Student: Which surface of the target does this nanobody cover? The target is a Roadblock/LAMTOR2 domain-containing protein from an unclassified Xanthomonadaceae bacterium, and I have both starting sequences.
Target: MKTSLTAVDLSHIDRNTCSEAINDLLLNCDGVTAVMLALRDGHSFMERSQTQLDGGKLAAITSSLHALGATALRELRAGVLDHVLVTGSGGKLLIASIPNSDGMLILSVLSSNDARLGMVLGRTMAAAQKIGSSF
Starting nanobody: QVQLQESGGGLVQAGGSLRLSCAASGRTSSTLVMGWFRQAPGTEREFVAAIAVSNGRTYYADSVKGRFTISIDKAKNTVYLQMNSLKPEDTAVYYCAANLEANIRNNYSYWGQGTQVTVSS

Predicted structure:
């Protein structure tokens, strides 16, 4: 168990596995328009997109929603956070914890209206598991 | 590790057509996206078109959609840009690019030397 919870230590992250997983999400999951790995502190670690992305803004949103979702479940005694889903008229934002990262790394997936939620969710959770298993 | 060589540029009258080719060599198996960009004097390089190598999905800038078609011949490791209904505004140096990452419009890994396209009125 890693006990460091302050400064993000990027040396323990397998960048090749991260890159492969998020490349696959962007290219091969229909309707996905952006994918980001964000750090707990609100910085972008790695991102892929169809158009130019404001990575700093998305990373801050991702870390904030993840932290709030985790807190909400804890306060309500509903266990640990699995994912957060935000749905809107123009698309969906899916935020998933990376297993074995102690909350340090968070996966964020933006998708369009025509994306099938079940497919996006399943593929996102599989990618999170793949990245987590490299820890 | 990927070398890109463009060809097919030249002078053409407005309304005409050209086909650009980009031959890729070297370690091409890791390439995820192939793209075309262009740059006119005094402007920033702009995205024109891209194709995802694995599934053939295509992407276009709004300014060229419906007039330009990107395609790939995987057997020849060659990407094409068919340019129809050319306008003087299409005059630029056209660059082929390869991306080892899934980004469509940014952060391309390798670039060709460029080929001049000039569209006269």
């Amino acid at each position: 168990m890693k006990t460091s919870l302050t400064a993000v230590d990027l040396s323990h992250i397998d960048r090749n596995t991260c890159s492969e997983a998020i490349n696959d999400l962007l290219l091969n999951c229909d309707g996905v328009t952006a994918v980001m790995l964000a750090l707990r502190d609100g910085h972008s670690f790695m991102e892929r997109s169809q158009t130019q992305l404001d990575g700093g803004k998305l990373a801050a949103i991702t870390s904030s929603l993840h932290a709030l979702g985790a807190t909400a479940l804890r306060e309500l005694r509903a266990g640990v956070l699995d994912h957060v889903l935000v749905t809107g008229s123009g698309g969906k934002l899916l935020i998933a914890s990376i297993p074995n990262s102690d909350g340090m790394l968070i996966l964020s997936v933006l998708s369009s209206n025509d994306a099938r939620l079940g497919m996006v969710l399943g593929r996102t959770m599989a990618a999170a598991q793949k990245i987590g298993s490299s820890f | 590790q990927v070398q890109l060589q463009e060809s097919g540029g030249g002078l053409v009258q407005a309304g005409g057509s050209l086909r650009l080719s980009c031959a890729a060599s070297g370690r091409t198996s890791s390439t995820l996206v192939m793209g075309w960009f262009r740059q006119a004097p005094g402007t920033e390089r702009e995205f024109v078109a891209a194709i995802a190598v694995s599934n053939g999905r295509t992407y276009y800038a709004d300014s060229v959609k419906g007039r330009f078609t990107i395609s790939i011949d995987k057997a020849k490791n060659t990407v094409y840009l068919q340019m129809n209904s050319l306008k003087p505004e299409d005059t630029a140096v056209y660059y082929c690019a390869a991306n080892l990452e899934a980004n469509i419009r940014n952060n391309y890994s390798y670039w060709g030397q460029g080929t001049q396209v000039t569209v006269s009125s």

Tutor: The binder sits on a patch made of a helix and the edge of a strand. The target's helix contributes S19, N23, L26, L27 and N28, with D30 in the loop just after it. Its strand contributes E47, R48 and S49, which run into the loop residues Q50, T51 and Q52. So the patch offers a greasy spot around L26 and L27, a positive charge at R48, a negative one at D30, and a polar stretch from S49 to Q52. In the starting model, the binder's L32 in CDR1 and N55 in CDR2 meet the helix, while CDR3, from E101 to R105, runs along the strand and loop.

Every effect we discuss rests on an interface score from a structure prediction model; the structures are computed too, and nothing here is measured. Binder residues are counted straight along the chain, not in an antibody numbering scheme.

Student: The first trial is Y to N at position 59, in CDR2. What is the tyrosine doing?

Tutor: Y59 makes only light contact with the target's Q50. Even so, the mutation scores far below the starting design, which stays the running best. The model can't place the N59 variant with confidence, so there are no new contacts to read. Asparagine is smaller and lacks the aromatic ring, and losing that broad surface probably matters more than the light contact suggests.

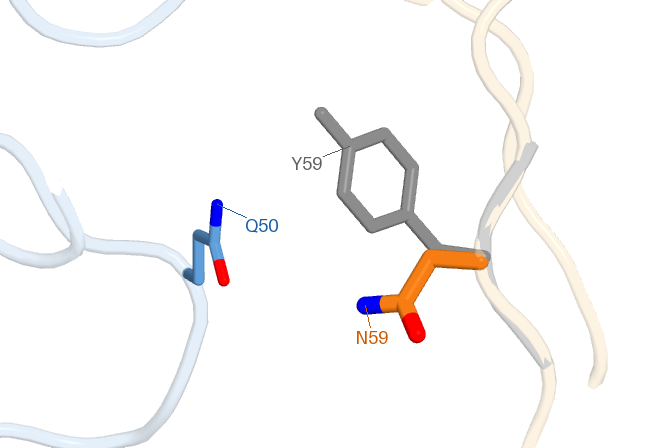
Y59N, with the old tyrosine in gray, the new asparagine in orange and the target's Q50 in blue, laid onto the earlier design's pose. Dashes in these pictures mark polar contacts in a single prediction; the description keeps to bonds found in a majority of the models.

Student: Next is L to A at position 32, in CDR1. What does the leucine touch?

Tutor: L32 lies against the target's N23 and L27, covering part of the greasy spot. With alanine there, the design comes out far behind in the prediction, and the running best is unchanged. Again the variant gets no trustworthy placement. Alanine is also hydrophobic but much smaller, so the likely loss is the bulk that fills the space beside L27.

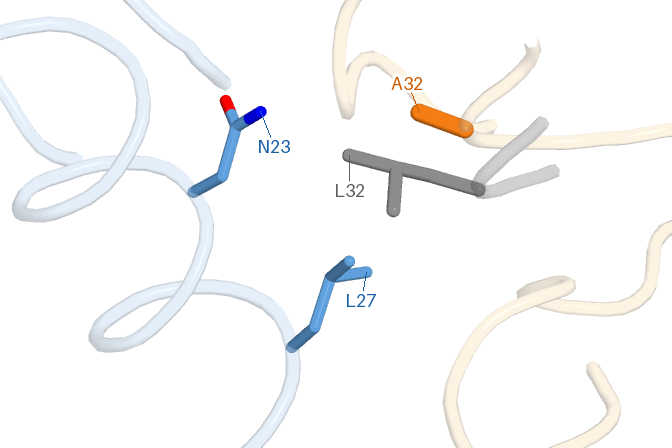
L32A beside the target's N23 and L27.

Student: Then I to S at position 104, in CDR3. Doesn't that residue bond through its backbone?

Tutor: Partly. I104 shares a backbone-to-backbone hydrogen bond with the target's S49, and it also packs against Q50. A serine could in principle keep the backbone bond, which makes this a useful test of the side chain. The mutation is computed to be strongly unfavorable, with no reliable pose, and it is dropped. The inference is that the isoleucine's greasy bulk is needed as well as the backbone bond.

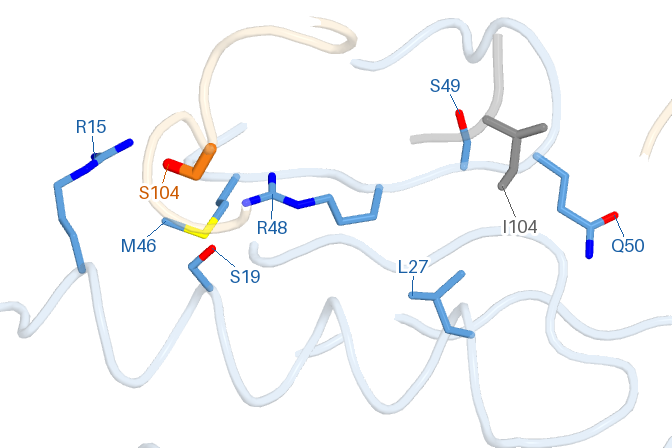
I104S laid onto the earlier design's pose, with the target's R15, S19, L27, M46, R48, S49 and Q50.

Student: The next trial has two mutations, both in CDR3: L to E at position 100 and R to S at position 105.

Tutor: L100 only grazes the target's N23, while R105 packs on Q50 and T51. Together the mutations score plainly above the starting design, so both are carried forward. E100 still only grazes N23. S105 gains a backbone-to-backbone hydrogen bond with Q50, and its side chain also bonds to Q50's backbone. A small polar residue seems to suit this polar loop, though the pair was tried together and neither mutation can claim the gain alone.

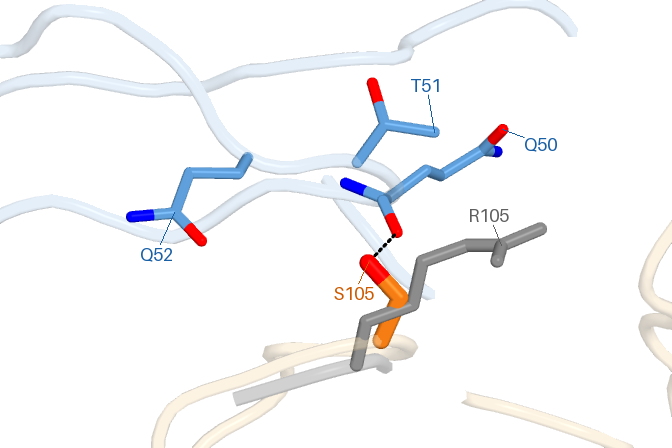
R105S beside the target's Q50, T51 and Q52.

Student: On that new running best, the next trial combines S to K at position 54, in CDR2, with E to D at position 101, in CDR3.

Tutor: S54 lightly touches the target's N28, and E101 packs on R48. The pair comes out ahead in the prediction, again by a plain margin, and both mutations are kept. K54 has no steady contact with the target, and D101 packs on R48 much as the glutamate did. Aspartate keeps the negative charge facing the positive R48, which fits, but the listed contacts don't explain the improvement or say which mutation brings it.

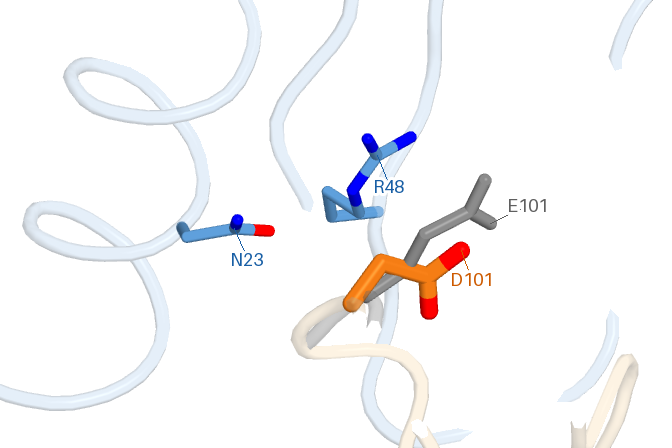
E101D beside the target's N23 and R48.

Student: Now two in CDR2: R to G at position 57 and Y to K at position 59.

Tutor: In the running best, R57 forms a salt bridge with the target's D30 and a side-chain hydrogen bond to the backbone of L27. Y59 now packs on Q50. With both replaced, the modelled interaction gets much weaker, no confident placement emerges, and the running best stands. Glycine has no side chain to make R57's bonds. Position 59 already failed as asparagine, so lysine is a suspect too, and this trial can't divide the blame.

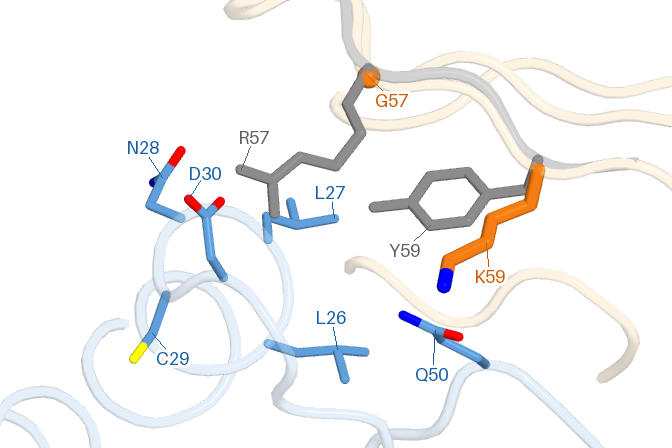
R57G and Y59K laid onto the earlier design's pose, with the target's L26, L27, N28, C29, D30 and Q50.

Student: What about N to T at position 106, near the end of CDR3?

Tutor: N106 brushes the target's S49, T51 and Q52 without settling on any of them. Threonine scores level with the running best, so it isn't adopted. T106 packs on Q52 but loses the light touches on S49 and T51. One contact firms up while others fade, which may be why the prediction hardly moves.

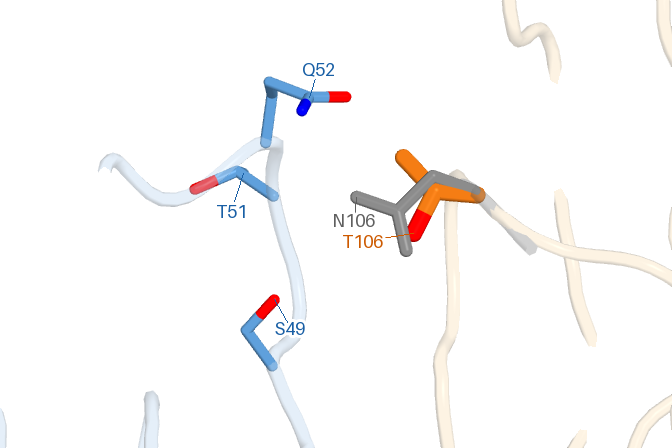
N106T beside the target's S49, T51 and Q52.

Student: Next, two prolines: N to P at position 55, in CDR2, and A to P at position 102, in CDR3.

Tutor: N55's side chain hydrogen-bonds to N28 and to the backbone of L27 on the target. A102 bonds to N23 through its own backbone and packs on N23, L26, L27 and R48. The double mutant falls far below the running best, without a dependable pose, and is rejected. Proline lacks asparagine's polar side chain and stiffens the backbone, so either change could do harm; the trial doesn't separate them.

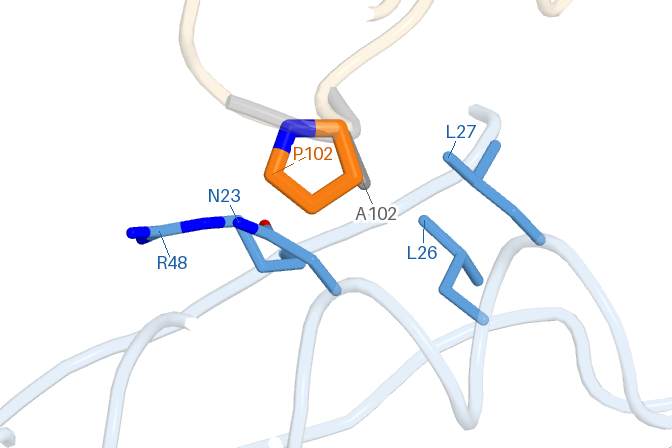
A102P laid onto the earlier design's pose, with the target's N23, L26, L27 and R48.

Student: The next pair is L to T at position 32 and D to W at position 101.

Tutor: L32 still covers N23 and L27, and D101 still packs on R48. This pair is computed to be very unfavorable, the model offers no firm placement, and neither mutation is kept. Threonine is smaller and more polar than leucine, which suits a greasy spot poorly. Tryptophan is bulky and gives up the charge facing R48. Both are plausible causes, and L32 had already proved sensitive on its own.

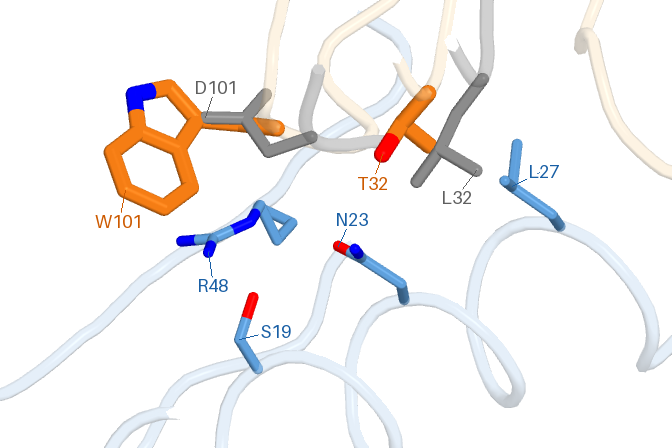
L32T and D101W, with the target's S19, N23, L27 and R48.

Student: Here is a gentle one: A to S at position 102. It adds a single hydroxyl.

Tutor: A102 is the residue with the backbone bond to N23, tucked against N23, L26, L27 and R48. Small as the change is, the design lands far behind the running best, which stays put, and its pose can't be trusted. This mutation is alone, so the drop belongs to it. A likely reason is that even a little extra size and polarity is unwelcome beside the two target leucines.

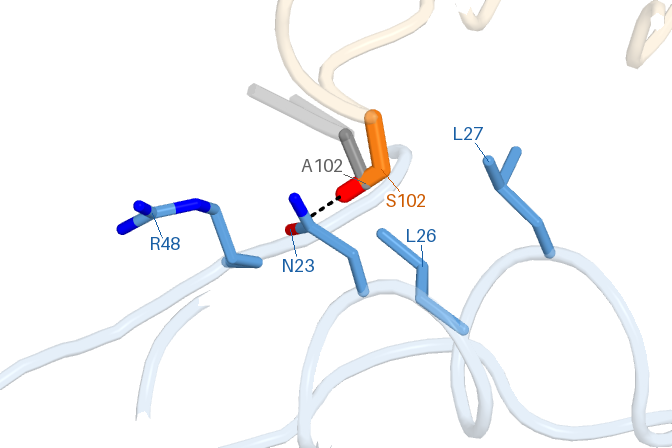
A102S beside the target's N23, L26, L27 and R48.

Student: And S to T at position 105, the serine that came in earlier?

Tutor: S105 has its backbone-to-backbone bond with Q50, and its side chain bonds to the backbones of Q50 and Q52. Threonine comes out even with the running best, so serine stays. T105 only skims Q50, T51 and Q52, with none of the hydrogen bonds listed. By contacts alone one would expect a loss, so the contacts don't explain this result.

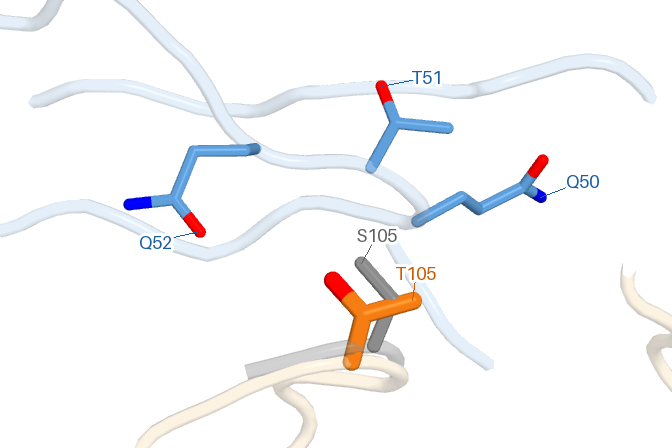
S105T beside the target's Q50, T51 and Q52.

Student: Next are two glutamates: R to E at position 57 and N to E at position 103.

Tutor: R57 holds the salt bridge to D30 and the bond to L27's backbone. N103 packs on R48, and its side chain bonds to the backbone of S49. The pair scores far below the running best, leaves no convincing pose, and is discarded. At position 57, a negative side chain would face the negative D30, a likely source of repulsion. How much N103E adds is unknown.

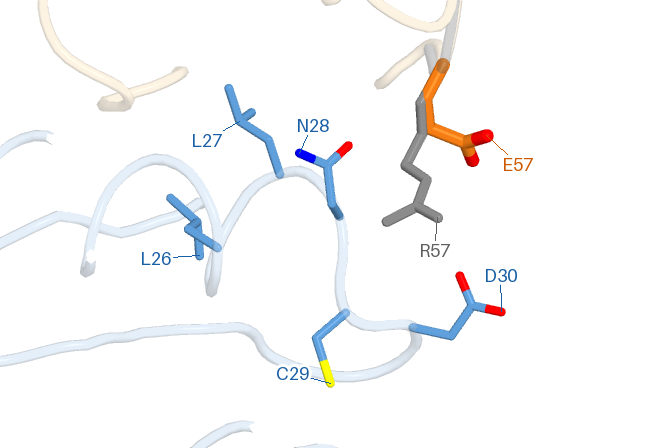
R57E laid onto the earlier design's pose, with the target's L26, L27, N28, C29 and D30.

Student: Then D to S at position 101 with N to S at position 106.

Tutor: D101 packs on R48, and N106 lightly touches S49, T51 and Q52. The prediction barely changes, so the running best keeps both old residues. S101 still packs on R48, while S106 only grazes Q52. Perhaps a small residue at 101 is enough to hold that contact even without the charge, although a paired trial could hide two opposing effects.

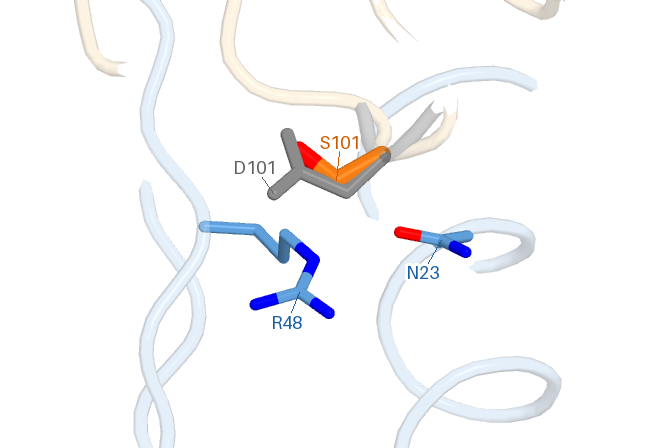
D101S beside the target's N23 and R48.

Student: Tryptophan returns at position 101, D to W, this time with S to N at position 105.

Tutor: The old residues are D101 on R48 and S105 with its bonds to Q50 and Q52. The modelled interaction becomes far weaker, with no settled pose, and the running best holds. Tryptophan has now appeared in two failures with different partners, which makes its bulk a stronger suspect. It is still not proof, because S105N was never tried alone.

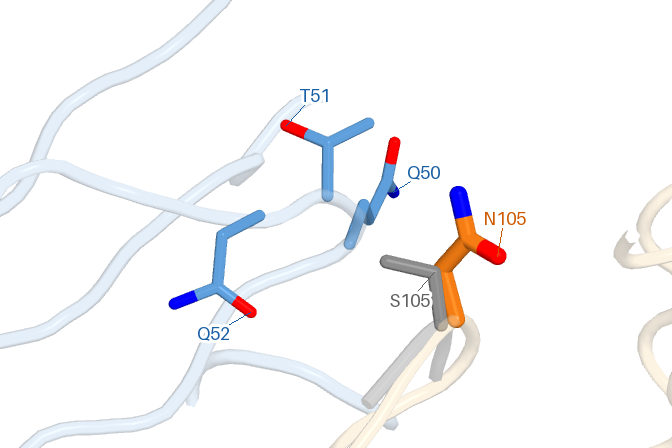
S105N beside the target's Q50, T51 and Q52.

Student: Now L to G at position 32 together with N to D at position 106.

Tutor: L32 packs on N23 and L27; N106 has its loose touches on S49, T51 and Q52. The result is far behind the running best, once more without a confident pose, so nothing is carried forward. Glycine removes the whole greasy side chain, and L32A failed by itself, so position 32 is the likelier cause. The effect of N106D remains open.

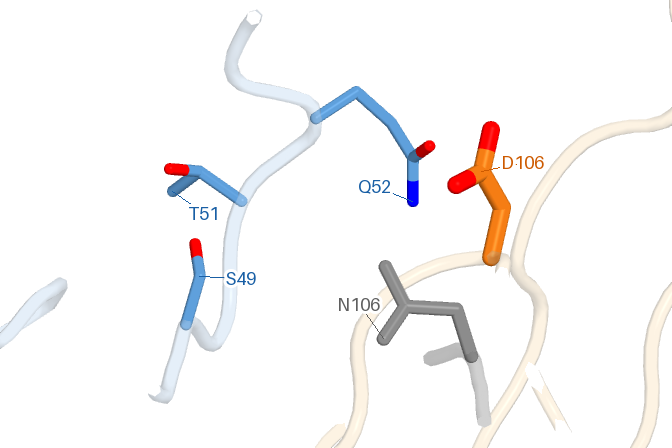
N106D beside the target's S49, T51 and Q52.

Student: And N to H at position 106, by itself?

Tutor: The starting point is the same loosely placed asparagine. Histidine scores plainly above the running best and is adopted. H106 hydrogen-bonds to S49 and packs on S49, T51 and Q52. Its ring is larger than asparagine's side chain yet still polar, which probably lets it cover this loop more fully.

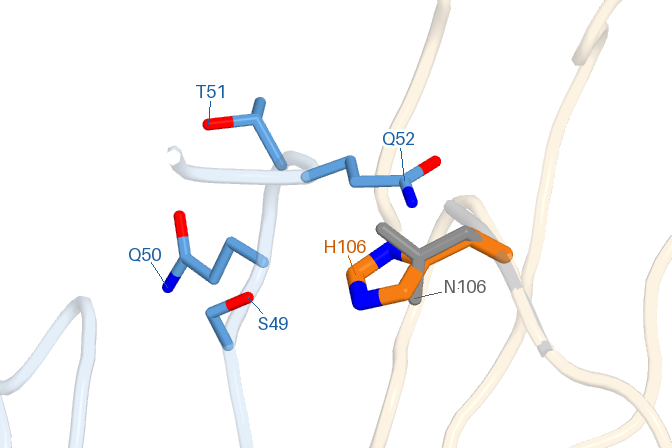
N106H beside the target's S49, Q50, T51 and Q52.

Student: So which design is the overall best?

Tutor: This last one. It carries S54K, L100E, E101D, R105S and N106H, and it is predicted to be far better than the start. In its model, D101 both packs on R48 and forms a salt bridge with it.
Final nanobody: QVQLQESGGGLVQAGGSLRLSCAASGRTSSTLVMGWFRQAPGTEREFVAAIAVKNGRTYYADSVKGRFTISIDKAKNTVYLQMNSLKPEDTAVYYCAANEDANISHNYSYWGQGTQVTVSS

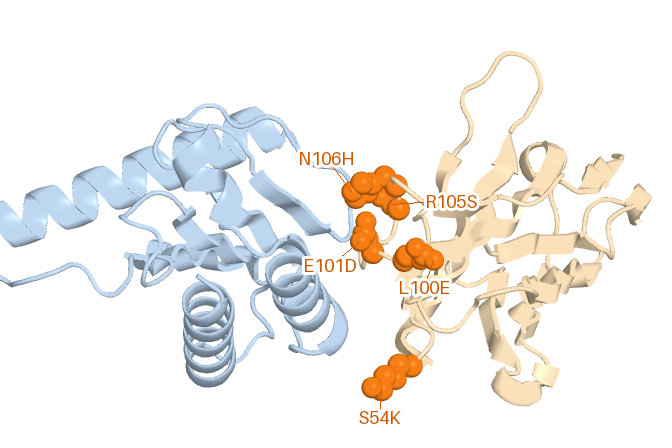
The whole final complex, with the target in pale blue, the binder in pale orange and the side chains that differ from the start as orange spheres.

Student: What does this target want from a binder, then?

Tutor: Start with the greasy spot at L27. The predictions favor a large hydrophobic side chain at position 32: alanine fails alone, and threonine and glycine fail in pairs. Position 102, close by, favors alanine; serine alone is too much, and proline fails alongside another mutation.

In CDR2, keep the aromatic Y59 over Q50, since asparagine fails alone and lysine fails in a pair. A positive R57 suits D30, and N55 bonds to the helix, but both were changed only in pairs, so their importance is likely, not isolated.

Along the strand and loop, I104 needs its greasy bulk. At 101, facing R48, small or acidic residues are tolerated, while tryptophan is best avoided, with the caution that it always had a partner. N103 makes good contacts but was tested only once, in a pair. Position 105 accepts serine or threonine equally well. Position 106 is forgiving, and a polar ring such as histidine is the one clear gain there. The benefits of E100 and K54 can't be separated from their partners', and neither makes much contact with the target.

In short, the predictions favor greasy bulk at the helix, matched charges at D30 and R48, and modest polar groups along Q50 to Q52. Whether any of these designs really binds is still unknown.